User: The target is the DHHA1 domain-containing protein from Mycoplasmopsis felis.

Target sequence: MCIARIKGSKYISKYWFTKNRQWYSTIKVSKLLENLTEVKTGYYLAYSDQEYSNDVISIASNEVLRVKGRIASFVVGKLEKSNLYKLSARGLDANIQIICEAVGGGGHFSAAAAETNEDLDTFIDNIKHAINTIEKR

Starting minibinder: QKLPSEAQLLILVRMMEPELTEEQRQAKVEELIAQGRPAIIKMAEALAEKLVKEEGVEPPDGMTLEEFKEMILDAFGLN

Here is the predicted structure of the unmutated complex.
């Protein structure tokens, strides 16, 4: 079993990742939320073109809602080792299922997701449009 | 120039002081916002030191502590 040393963050050895998974995932969540914005009162969106695990994307959407006064979170990242962008959405007494369905996804009333092979900018525009047009409760 | 979002600051405080209640954590975030960017940077640098010196974290790729501090600062939008 060898410890691999890799310049930059392009390759992290399996051994290193196994020992450091908890804090590294938490730091990745913070990085994913770097550009978090309110796109509609109480509705928050963050996105990145960098690769993230499914778990980090999901955790990030929950972390957004830990701040008081927030109703819904939408977090998008690129899935590791894929061409897919993943949206993870969470709501506090808000129907985010219909928003995710509008962008090709689905789920439950307060927890839903979508995936796309479209480019990030197109996916984000569609999400923003769905957030702003879904007002018919 | 911008401060990290409240969500990012809650993450930072939780990593530094995991024993705080949710209410105490939110109050600490309000204090950090009031103190401004230099205080937040200082806490993020202290987090990097805590991870290595107290929790036994191995920085990736043989990073020095200073390089690891830069990685942590970047994760919170502070560089």
């Amino acid at each position: 079993m060898c410890i691999a040393r890799i310049k930059g963050s392009k390759y992290i050895s399996k051994y290193w990742f196994t020992k450091n998974r908890q804090w590294y995932s938490t730091i990745k969540v913070s990085k994913l939320l770097e550009n978090l914005t309110e796109v509609k009162t109480g509705y928050y969106l963050a996105y990145s073109d960098q690769e993230y695990s499914n778990d980090v994307i999901s955790i990030a959407s929950n972390e957004v809602l830990r701040v008081k006064g927030r109703i819904a979170s939408f977090v998008v990242g690129k899935l590791e080792k894929s061409n897919l962008y993943k949206l993870s959405a969470r709501g506090l007494d808000a129907n985010i299922q219909i928003i995710c369905e509008a962008v090709g996804g689905g789920g439950h009333f307060s927890a839903a997701a979508a995936e796309t092979n479209e480019d990030l900018d197109t996916f984000i525009d569609n999400i923003k449009h769905a957030i702003n047009t879904i007002e018919k409760r | 120039q911008k401060l990290p979002s409240e969500a990012q600051l809650l993450i930072l405080v939780r990593m530094m002081e995991p024993e705080l209640t949710e209410e105490q954590r939110q109050a600490k975030v309000e204090e950090l916002i009031a103190q401004g960017r230099p205080a937040i940077i200082k806490m993020a640098e202290a987090l990097a030191e805590k991870l290595v010196k107290e929790e036994g974290v191995e920085p990736p790729d043989g990073m020095t502590l200073e390089e690891f501090k830069e990685m942590i600062l970047d994760a919170f939008g502070l560089n």

All structures and binding outcomes here are predictions, with no measurements behind them.

The first trial is E6->K/E67->Q in the binder. E6, in helix 1, rests against the target's V67, while E67, in helix 4, has no stable contact. What's the predicted effect on binding?

Advisor: Positive, so this becomes the current lead. K6 still touches V67, and Q67 stays free. Removing negative charge may help, but the contacts don't explain the gain.

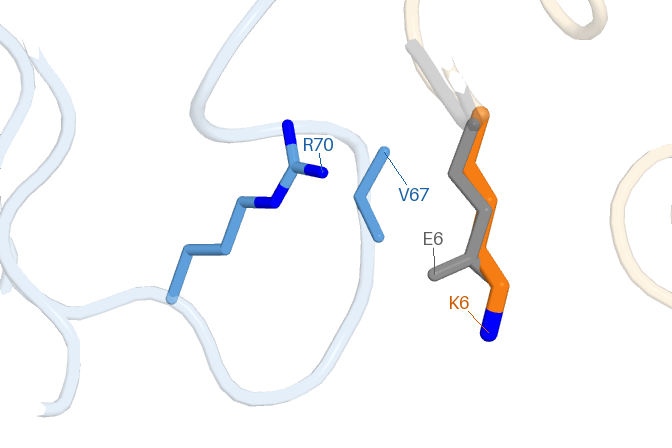
E6->K near target V67 and R70, with the old side chain gray, the new one orange and the target blue. Throughout, dashed lines are the polar contacts of just the one model drawn; only those that persist from model to model count as bonds in the text.

User: Next is Q8->T/R14->H, in helix 1. Q8 hydrogen-bonds to target S30 and touches L33; R14 forms a salt bridge with target E63, near R66. Does this compromise predicted binding relative to the current lead?

Advisor: Yes, severely. No reliable bound pose emerges. Threonine may be too short for glutamine's bonds, and mostly neutral histidine would poorly replace arginine, but their effects can't be separated.

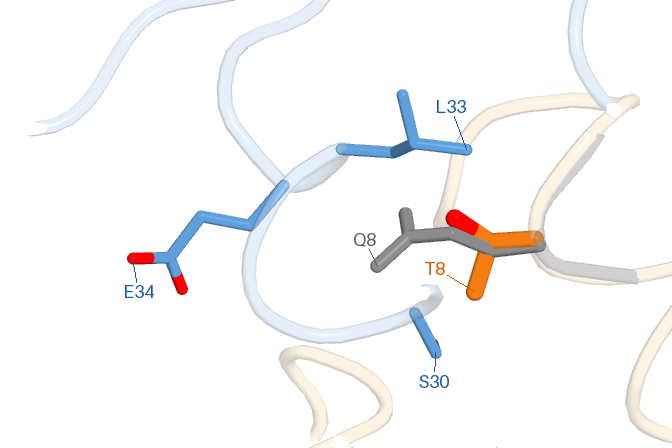
Q8->T overlaid on the earlier pose, near target S30, L33 and E34.

User: M71, in helix 4, lies against target W23. Which direction does predicted affinity move with M71->F?

Advisor: Essentially nowhere, so the current lead stays. F71 also meets W23, which seems to accept either hydrophobic partner.

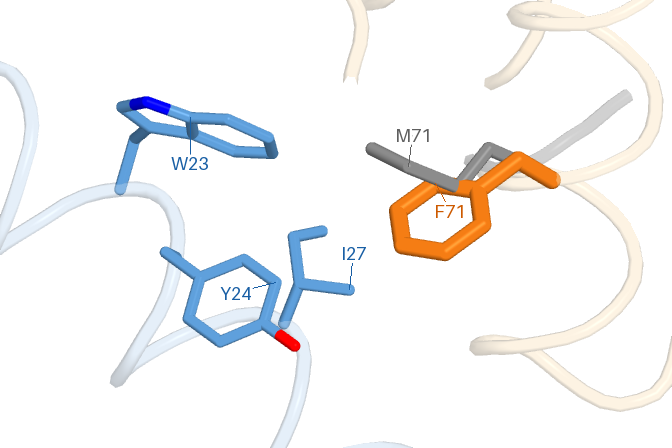
M71->F near target W23, Y24 and I27.

User: In helix 1, K6 touches target V67, and I11 contacts S30 and E63. Is predicted binding lower or higher after K6->E/I11->V?

Advisor: Much lower. E6 keeps V67, but V11 only grazes T26, S30 and E63. Binder E22 gains a salt bridge to target R66, while binder Q26 loses its bond to that residue's backbone. The smaller valine probably loosens the fit, though the restored negative charge could contribute.

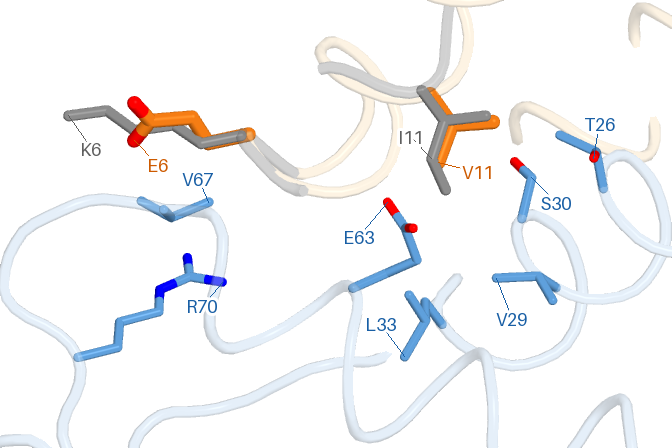
K6->E/I11->V near target T26, V29, S30, L33, E63, V67 and R70.

User: I11->E/M15->I changes that same isoleucine and its helix neighbor M15, which nestles against target W23, T26 and I27. What's the predicted effect?

Advisor: Strongly negative, with no dependable pose. Glutamate would put negative charge beside target E63, and branched isoleucine may fit worse than flexible methionine. Either could be responsible.

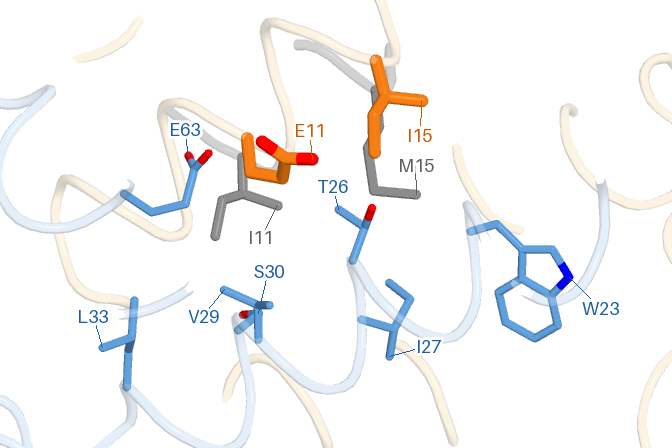
I11->E/M15->I overlaid on the earlier pose, near target W23, T26, I27, V29, S30, L33 and E63.

User: F76, in helix 4, sits against target I27 and S30. Does F76->H compromise predicted binding?

Advisor: Yes, greatly. H76 hydrogen-bonds to S30 but loses I27, and binder Q8 loses its bond to the S30 side chain. A polar ring apparently can't replace the hydrophobic one, and may compete with Q8.

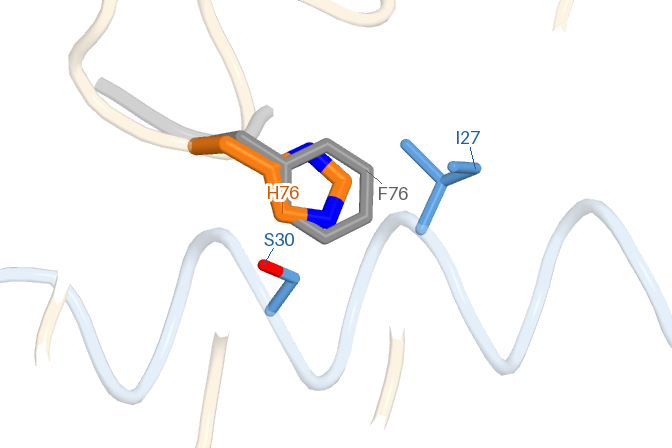
F76->H near target I27 and S30.

User: D74, also in helix 4, forms a salt bridge with target K31. Which way does predicted affinity move with D74->E?

Advisor: Downward. E74 keeps the bridge, so the contacts don't explain the drop. Perhaps the longer side chain costs more to hold in place.

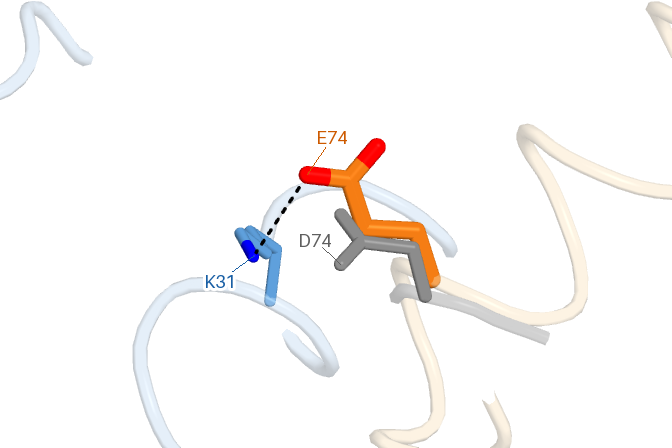
D74->E near target K31.

User: E17->R/G77->S changes loop residues with no lasting target contact. Is predicted binding lower or higher?

Advisor: Higher, making this the current lead. R17 remains free, S77 brushes target E34, and binder L10 slips off target V67. These small shifts don't account for the gain, and neither mutation can be credited alone.

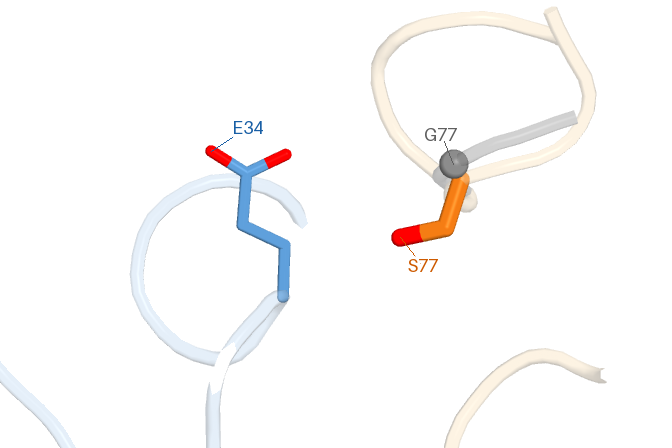
G77->S near target E34.

User: What's the predicted effect of S77->D, at the loop serine that now brushes target E34?

Advisor: Strongly negative. D77 places a negative charge near E34, and repulsion is the likely cause, since uncharged glycine and serine are both tolerated.

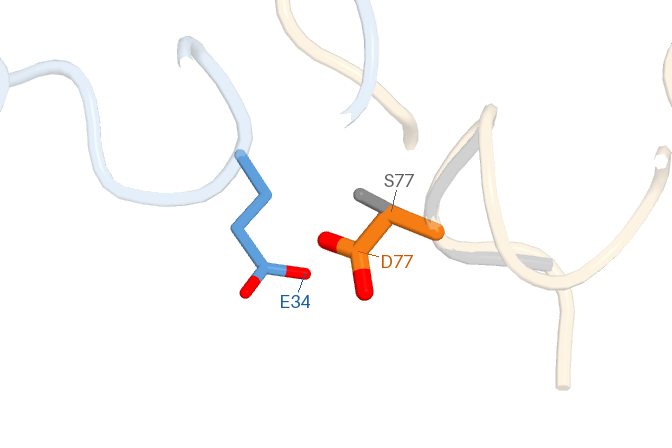
S77->D near target E34, with the old binder overlaid on the new pose.

User: E55, in helix 3, touches target F17, and D74 pairs with target K31. Does E55->I/D74->E compromise predicted binding?

Advisor: Yes, it does. I55 only skims target K19, while E74 keeps the salt bridge. D74->E was already unfavorable alone, so it may explain the drop, leaving the role of I55 unclear.

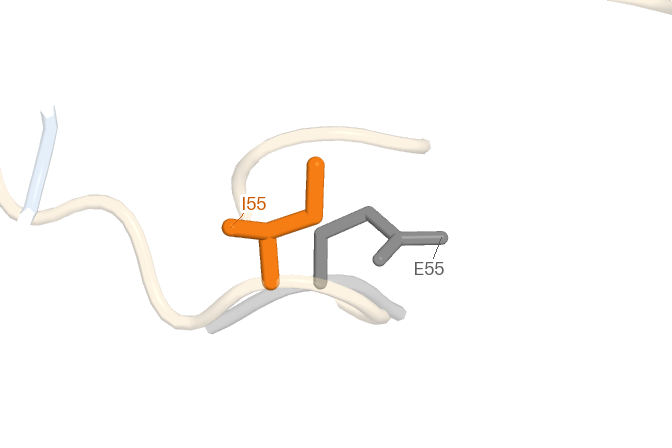
E55->I, with the old binder overlaid on the new pose and no target residue close enough to draw.

User: S5, in the loop before helix 1, lightly touches target L33 and L36. Which direction does predicted affinity move with S5->D?

Advisor: Upward, and this is now the current lead. D5 settles against L36 and forms a salt bridge with target R70, while binder L10 regains V67. The new charge pairing probably drives the gain.

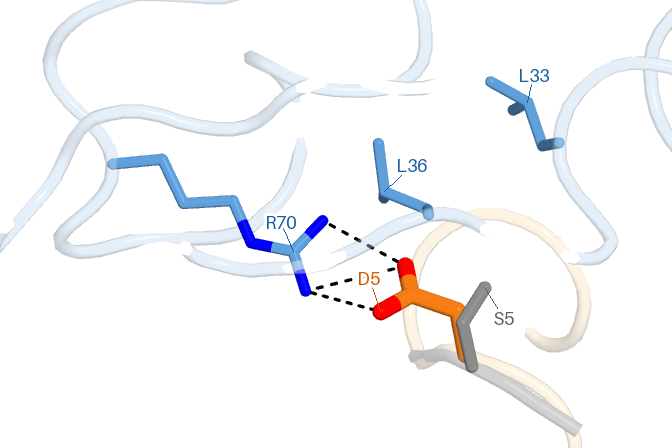
S5->D near target L33, L36 and R70.

User: Q8 bonds to target S30 and touches L33; F76 covers I27 and S30. Is predicted binding lower or higher after Q8->Y/F76->Q?

Advisor: Far lower. Y8 touches S30 without hydrogen bonding, and Q76 bonds to its backbone but leaves I27. Binder I11, M15 and M71 lose target S30, I27 and W23, respectively. New contacts at binder Q26, P60 and S77 apparently can't offset the disrupted central packing.

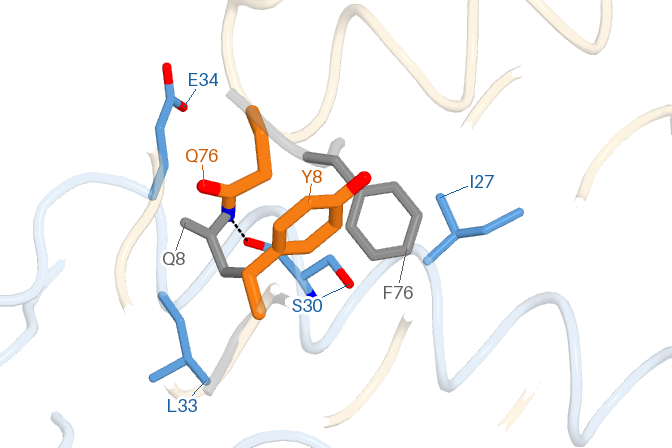
Q8->Y/F76->Q near target I27, S30, L33 and E34.

User: Q8->R/I72->K replaces that same glutamine and helix 4's I72, which leans on target I27. What's the predicted effect?

Advisor: Strongly negative. R8 keeps the S30 bonds and reaches E34, and K72 still touches I27. Binder E58 and A75 gain contact with target W16 and I27, respectively, but M15 loses I27 and A75 loses its backbone bond to target K31. Lysine's charge may suit this hydrophobic patch poorly, though R8 could share the blame.

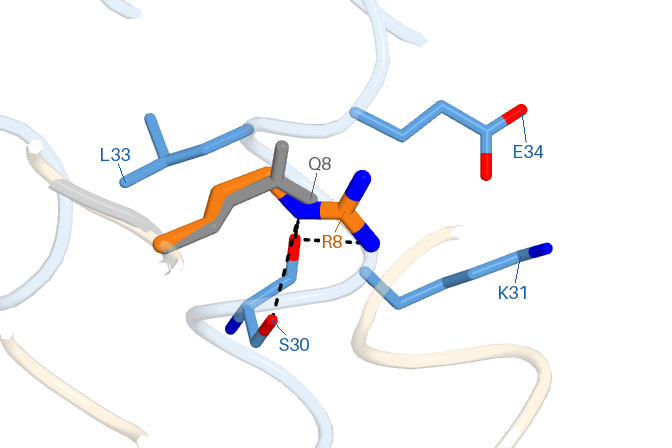
Q8->R near target S30, K31, L33 and E34.

User: In helix 1, L10 contacts target R66 and V67, and M15 spans W23, T26 and I27. Does L10->I/M15->L compromise predicted binding?

Advisor: No, it roughly matches the current lead, which stays. I10 keeps only R66, and L15 only T26. Similar hydrophobic side chains seem tolerable despite the lost contacts.

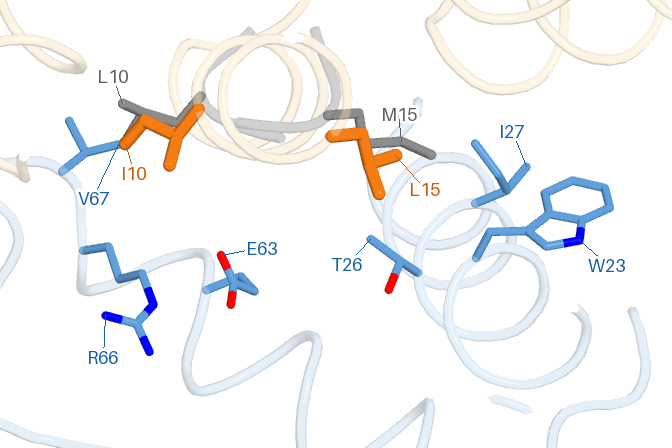
L10->I/M15->L near target W23, T26, I27, E63, R66 and V67.

User: In helix 2, E22 grazes target R66, and Q26 hydrogen-bonds to its backbone. Which way does predicted affinity move with E22->S/Q26->K?

Advisor: It stays about level, leaving the current lead in place. S22 has no stable contact, and K26 just brushes R66, suggesting that these peripheral interactions matter little.

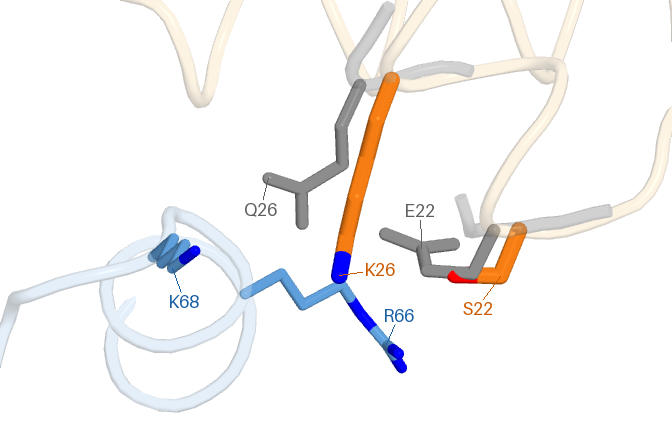
E22->S/Q26->K near target R66 and K68.

User: D5 touches target L36 and pairs with R70. Is predicted binding lower or higher after D5->Y?

Advisor: Much lower. Y5 lies against target E34, N35 and L36 and bonds to the L36 backbone, but the salt bridge disappears and binder L10 loses V67. The added bulk apparently can't replace the charge pair.

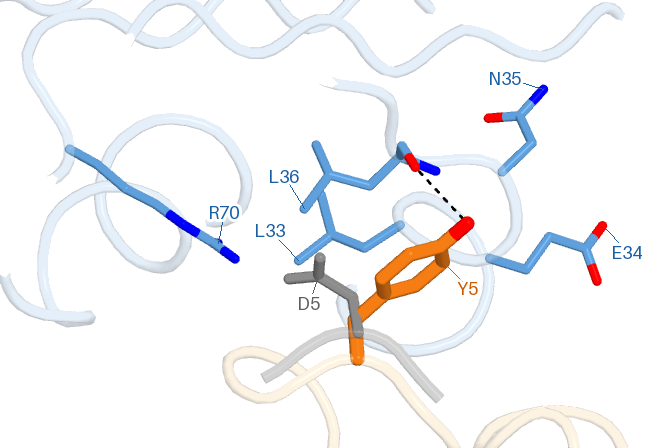
D5->Y near target L33, E34, N35, L36 and R70.

User: K6 rests against target V67. What's the predicted effect of K6->V?

Advisor: Neutral, so the current lead stays. V6 keeps V67, although binder L10 loses it and binder Q26 loses its bond to target R66. A positive charge seems unnecessary at position 6.

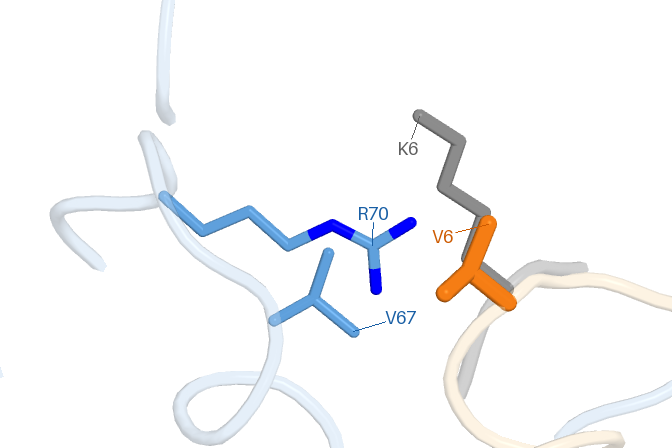
K6->V near target V67 and R70.

User: Which design is best overall, and what does this target want?

Advisor: The best carries S5->D/E6->K/E17->R/E67->Q/G77->S. It has a confidently modelled interface and is predicted to bind far better than the start.

Final sequence: QKLPDKAQLLILVRMMRPELTEEQRQAKVEELIAQGRPAIIKMAEALAEKLVKEEGVEPPDGMTLEQFKEMILDAFSLN

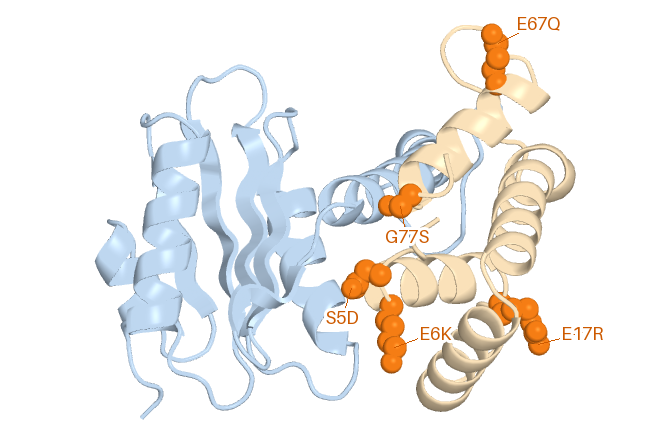
The final complex, with the target pale blue, the binder pale orange and the changed side chains as orange spheres.

The predictions favor hydrophobic cover over target W23 and I27, supplied by binder M15, L51, V57, F68, M71, I72 and F76. Positions 15 and 71 tolerate some hydrophobic swaps, whereas 76 prefers phenylalanine to histidine.

Around that patch, they favor binder D5 against target R70 and D74 against K31, with A75 making backbone bonds to S30 and K31. Binder Q8 and I11 at target S30, and R14 at E63, also look worth keeping, although they were changed only in pairs. Positions 6, 10, 22 and 26 appear more forgiving.

The predictions disfavor negative charge at binder position 77, a longer acid at 74, tyrosine at 5, and polar replacements in the hydrophobic patch, even those that add a hydrogen bond.